Engineer: The binder covers a patch of helices and loops on a CoA-binding domain-containing protein from Helicobacter, where hydrophobic side chains lie among polar and charged ones.

The target sequence is: MHENHTQEMCLSDTQKRTILESAKIIVIVGLSPDEHKASYQVAQYLLDNGYEIVPIYPRGGEILKKKVFRSLLEAFEYMAQMGQVCDIINIFRKSEALPSIMREICSLQGFSSFDKERACVWVQLGLQSAEAASIAREYGILYEENSCIKIEHQRLHIH

The starting design, a 63-residue minibinder, is: SERERRRRELREELALNIEQFADSVRMFRRAIKHDDNEEYLRGAAKQLAERLREIERIARLIQ

Analyst: Every structure and outcome here is a computational prediction, not a measurement.

Engineer: The first round combines R30S, A31G and H34Y. On the target, Arg30 hydrogen-bonds to the Glu35 backbone and leans on Gln41, Ala31 grazes His36, Ala38 and Gln41, and His34 rests against His36. Would the variant lose grip?

Analyst: Yes, its predicted grip loosens. Ser30 bonds to the target's Gln41 and His36 backbone, Tyr34 stays against His36, and Gly31 makes no lasting contact. The binder's Met27 loses Gln41, which may contribute.

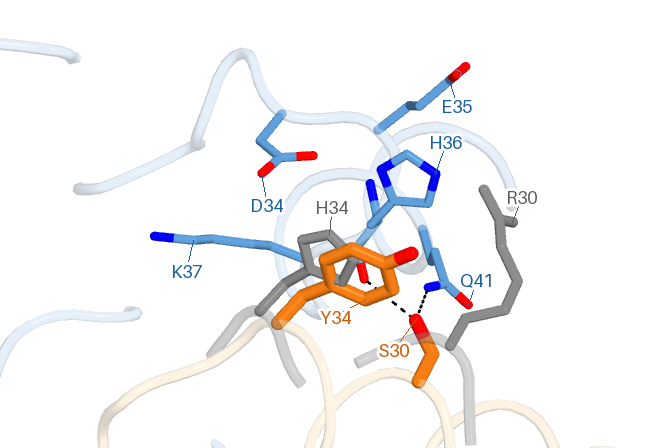
R30S and H34Y near target Glu35, His36 and Gln41, with old side chains gray, new ones orange and target residues blue. Throughout, dashed lines are the polar contacts of just the one model drawn; only those that persist from model to model count as bonds in the text.

Engineer: Characterise H34T with D35A. His34 meets the target's His36, while Asp35, in the binder's loop, touches Lys37 and bonds to the Ala38 backbone.

Analyst: Unfavourable: predicted binding suffers. Thr34 engages the target's Lys37, but Ala35 holds nothing, and the binder's Glu39 loses Leu127 and its bond to the Ser95 backbone. Removing the loop's carboxylate may cost an anchor.

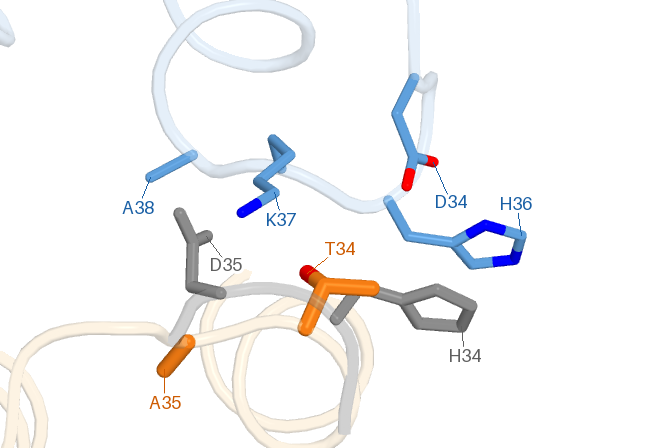
H34T and D35A near target His36, Lys37 and Ala38.

Engineer: Is A31K an upgrade over the starting design? Ala31, in the first helix, only brushes the target's His36, Ala38 and Gln41.

Analyst: No, it's a large predicted downgrade, with no reliable bound arrangement. A long, charged lysine probably doesn't fit so close to the target.

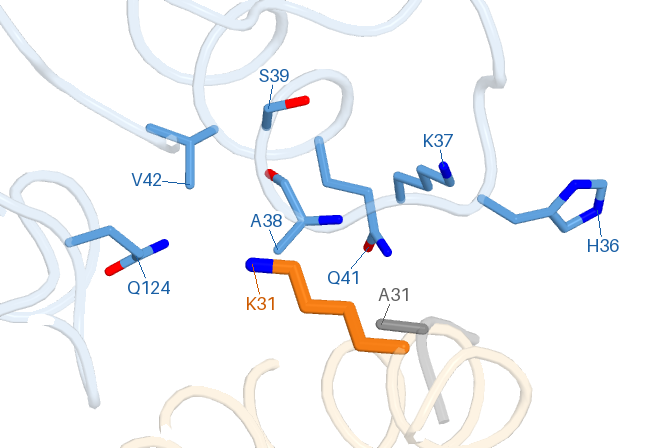
A31K laid onto the earlier pose, near target His36, Ala38 and Gln41.

Engineer: Ala44, in the second helix, hardly reaches the target's Leu125. Does A44M improve binding, or is it a liability?

Analyst: It improves predicted binding and becomes the running best. Met44 lies against the target's Leu125 and Ile151, so its flexible hydrocarbon and sulfur likely cover a hydrophobic patch that alanine leaves open. The binder's Asp36 also takes over the Lys37 and Ala38 contacts from Asp35.

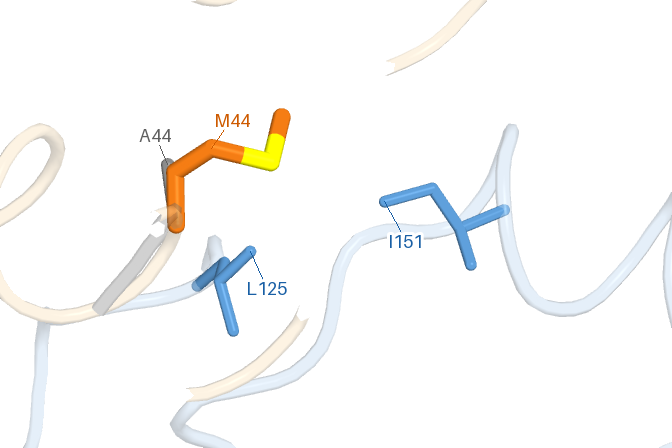
A44M beside target Leu125 and Ile151.

Engineer: Could S24F, M27V and H34K boost binding? Ser24 skims the target's Ile151, Met27 sits against Ala38 and Lys150, and His34 against His36.

Analyst: No, predicted binding falls sharply, and no convincing complex emerges. Phenylalanine may crowd the interface, or valine may lack methionine's reach, but the three effects can't be separated.

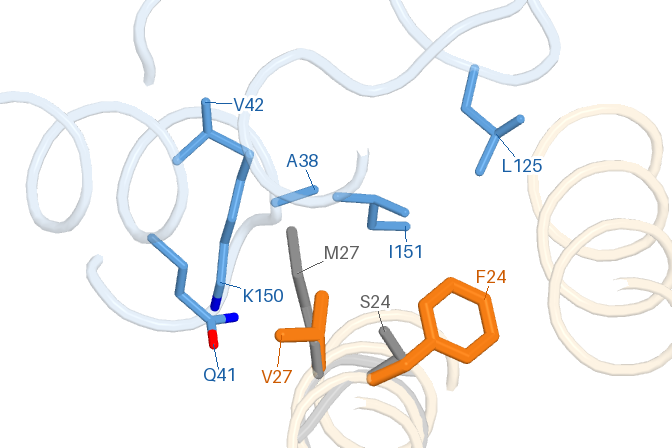
M27V and S24F laid onto the earlier pose, near target Ala38, Lys150 and Ile151.

Engineer: Asp36 touches the target's Lys37 and bonds to the Ala38 backbone, and Gln47 lies on Leu125 and Ile151. With D36H and Q47I, would the binder lose grip?

Analyst: Yes, its modelled grip loosens greatly. Ile47 keeps both partners, but the binder's new His36 has no steady contact. I suspect the lost aspartate, whose carboxylate suits a backbone NH beside a lysine.

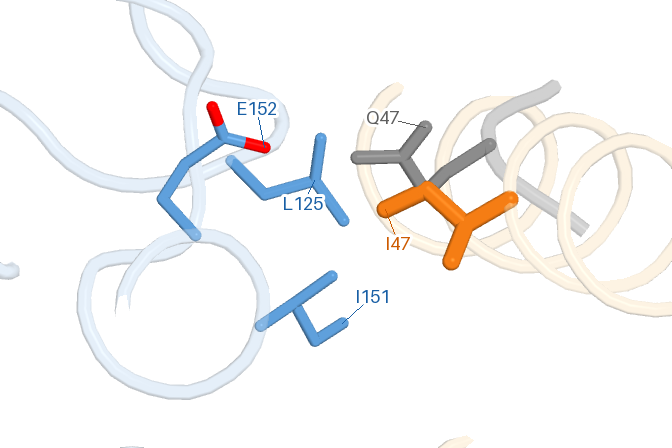
Q47I beside target Leu125 and Ile151.

Engineer: Characterise D23A, D36E and E39Q. Asp23 forms a salt bridge with the target's Lys150 and bonds to Gln154. Asp36 holds Lys37 and Ala38, and Glu39 bonds to Ser95 and touches Leu127.

Analyst: Strongly unfavourable: predicted binding suffers, with no trustworthy placement of the binder. Two negative charges vanish and a third moves outward, so several polar anchors may fail together.

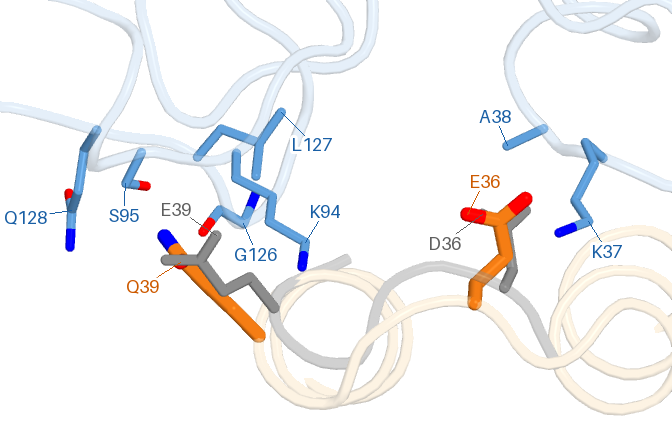
E39Q and D36E laid onto the earlier pose, near target Lys37, Ala38, Ser95 and Leu127.

Engineer: Is D36Q with N37L an upgrade? Asp36 has those same partners, and its loop neighbour Asn37 grazes the target's Lys94 and Leu127.

Analyst: No, it's a large predicted downgrade, again without a dependable pose. Aspartate and asparagine often stabilise turns, so the loop's shape may suffer along with its contacts.

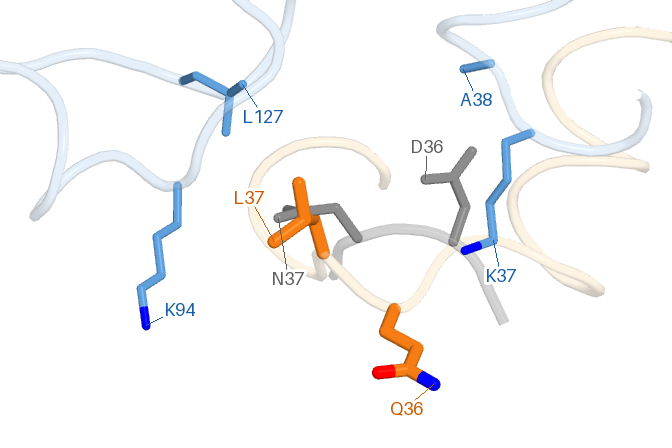
N37L and D36Q near target Lys37, Ala38, Lys94 and Leu127.

Engineer: Gln20 lies against the target's Gln154 and bonds to its backbone, while Ser24 scarcely meets Ile151. Does Q20N with S24N help, or is it a liability?

Analyst: The pair improves predicted binding and joins Met44 in the running best. Asn20 still touches the target's Gln154 without the bond, while Asn24 bonds to Lys150 and Gln154. Its amide, able to donate and accept hydrogen bonds, plausibly drives the gain, though neither mutation appears alone.

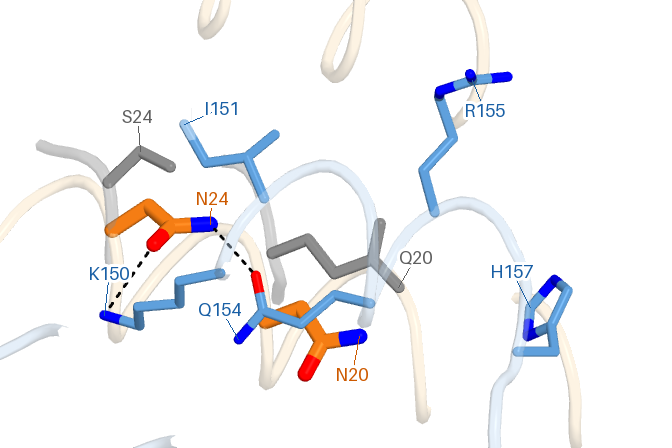
Q20N and S24N near target Lys150, Ile151 and Gln154.

Engineer: Could L16R with H34Y boost binding? Leu16 now just brushes the target's His157, and His34 touches His36 and bonds through its backbone to Lys37.

Analyst: No, predicted binding stays about level, so neither is kept. Arg16 remains marginal and Tyr34 preserves both contacts, suggesting that either ring serves there.

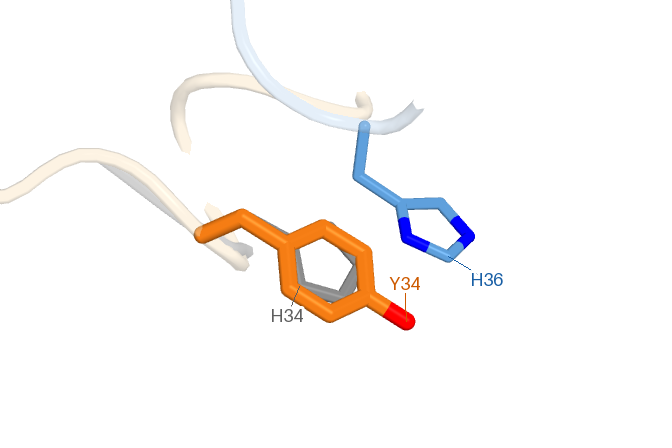
H34Y beside target His36.

Engineer: Asp35 now only grazes the target's Lys37, and Arg51 lies against the like-charged Arg155. With D35L and R51Q, would the binder lose grip?

Analyst: Yes, its predicted grip loosens. Leu35 has no lasting partner, and Gln51 only skims the target's Ile151 and Gln154. Arginine's packing may outweigh its repulsion, or Asp35 may support the loop.

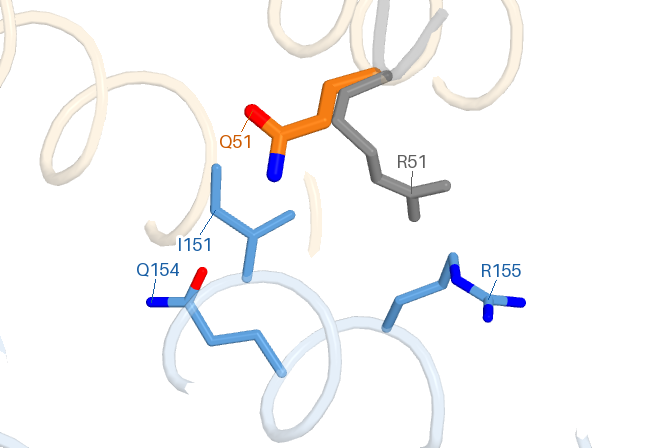
R51Q near target Ile151, Gln154 and Arg155.

Engineer: Characterise L16R alone, where leucine makes only glancing contact with the target's His157.

Analyst: Neutral: predicted binding is essentially unaltered. Arg16 settles against His157, but this peripheral contact seems to add little.

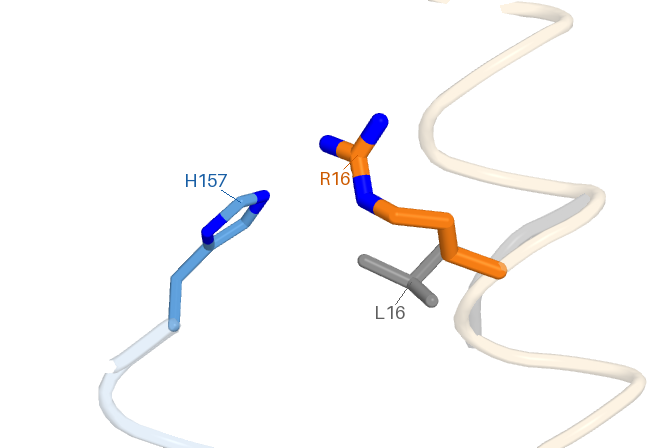
L16R beside target His157.

Engineer: Are R30S, A31G and G43A together an upgrade? Arg30 touches and bonds to the target's Gln41, Ala31 has no steady partner, and Gly43 barely reaches Leu125.

Analyst: Yes, they're a predicted upgrade, and all three enter the running best. Ser30 bonds to the target's Gln41 and His36 backbone, Gly31 brushes His36, and Ala43 rests on Leu125. The binder's Met27 gains Ala38 and Val42, and Asn24 gains Ile151, suggesting closer seating.

Alanine also favours a helix more than glycine does. R30S and A31G fare worse in the first round, but both the background and the accompanying mutation differ, so G43A can't take sole credit.

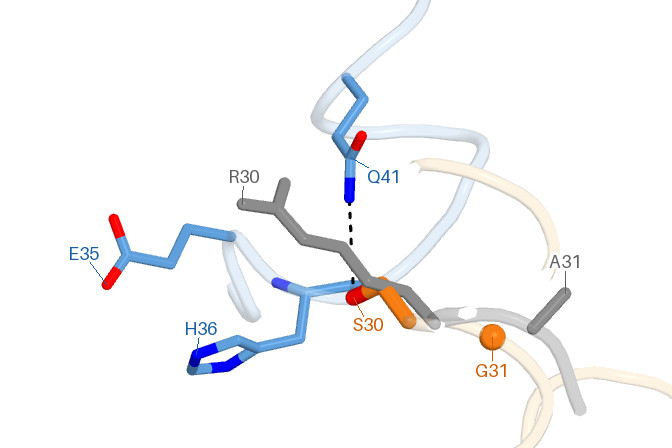
R30S and A31G near target Glu35, His36 and Gln41.

Engineer: Met27 now nestles among the target's Ala38, Gln41, Val42 and Lys150. Does M27H improve binding, or is it a liability?

Analyst: It's a predicted liability. His27 keeps Gln41 and bonds to Lys150, but gives up Ala38 and Val42. A hydrogen bond apparently can't replace that hydrophobic fit.

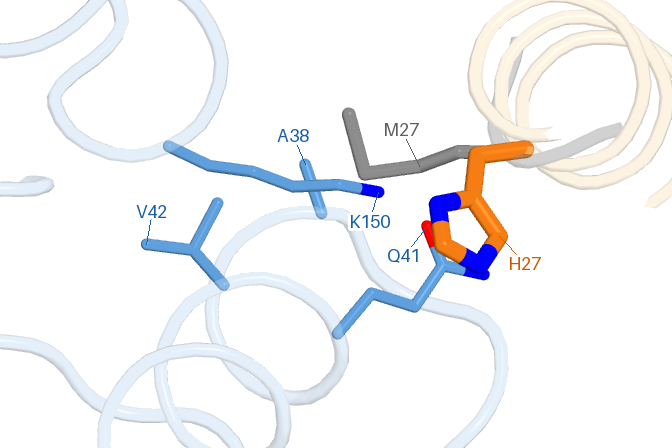
M27H among target Ala38, Gln41, Val42 and Lys150.

Engineer: Could D36W boost binding? Asp36 still touches the target's Lys37 and bonds to the Ala38 backbone.

Analyst: No, predicted binding drops steeply. Trp36 finds no stable contact, the binder's Met27 loses Ala38 and Val42, and Glu39 loses its Ser95 bond. This lone mutation supports the inference that the loop needs its short carboxylate.

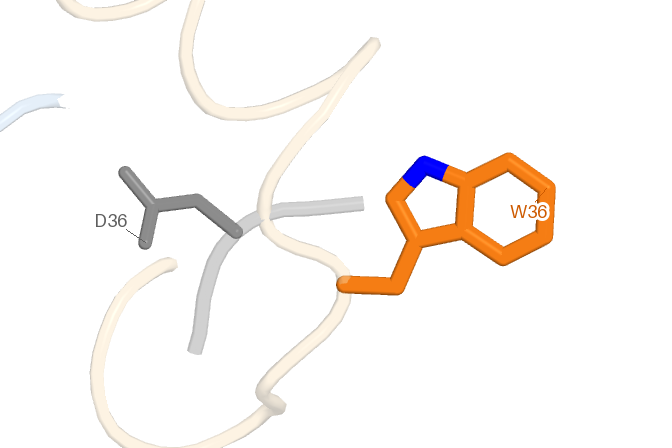
D36W with the old binder laid onto the new pose, and no target residue close enough to draw.

Engineer: Leu16 skims the target's His157, and Ser30 bonds to Gln41 and the His36 backbone. With L16S and S30T, would the binder lose grip?

Analyst: No, its predicted grip stays about the same, and the running best stands. Ser16 lets go, and Thr30 trades the bonds for packing against the target's His36. New bonds elsewhere, including binder Asp23 to target Gln154, may compensate.

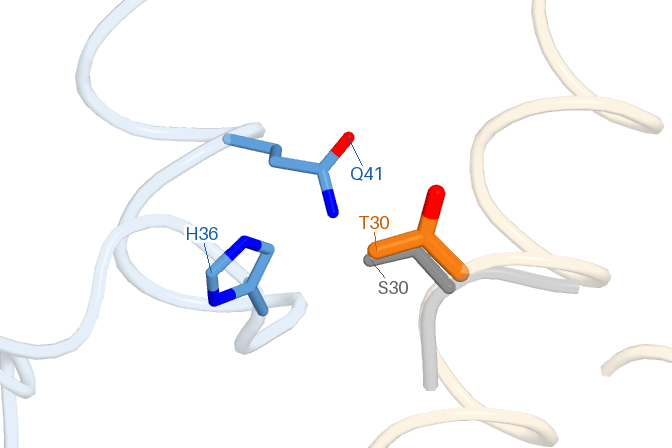
S30T near target His36 and Gln41.

Engineer: Characterise L16F with A43R. Leu16 grazes the target's His157, and Ala43 rests on Leu125.

Analyst: Neutral: predicted binding hardly changes. Phe16 meets the target's Gln154 and His157, and Arg43 lies along Leu125 and Gly126. The extra contacts bring no evident gain, and they don't reveal why.

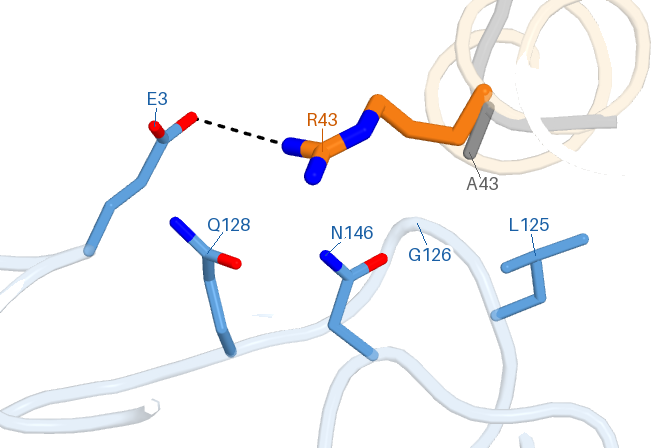
A43R near target Leu125 and Gly126.

Engineer: Which design comes out best overall?

Analyst: The one carrying Q20N, S24N, R30S, A31G, G43A and A44M. It is predicted to bind far better than the start, with a confidently modelled interface.

Its sequence is: SERERRRRELREELALNIENFADNVRMFRSGIKHDDNEEYLRAMAKQLAERLREIERIARLIQ

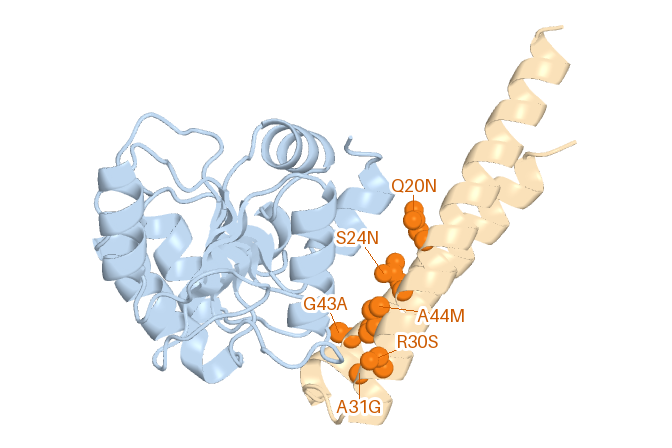
The final complex, with the target pale blue, the binder pale orange and side chains that differ from the start as orange spheres.

Engineer: What does this target want from a binder?

Analyst: The predictions favour hydrophobic cover for the target's Leu125 and Ile151, which the binder's Met44 and Gln47 span, with Tyr40 and Ala43 also on Leu125. They favour flexible, nonpolar Met27 against the target's Ala38 and Val42.

Around these, they favour short polar side chains on the binder: Asp36 at the target's Lys37 and Ala38, Asp23 and Asn24 at Lys150, Asn20 and Asn24 at Gln154, and serine or threonine at position 30 near His36. Glu39 supplies a bond to the target's Ser95. Binder position 16 tolerates varied side chains, and 43 accepts arginine too.

The clearest things to avoid in the binder are lysine at 31, where small residues seem to fit, histidine at 27, and replacing Asp36. Every variant without that aspartate is predicted to bind far worse, though only tryptophan is tried alone.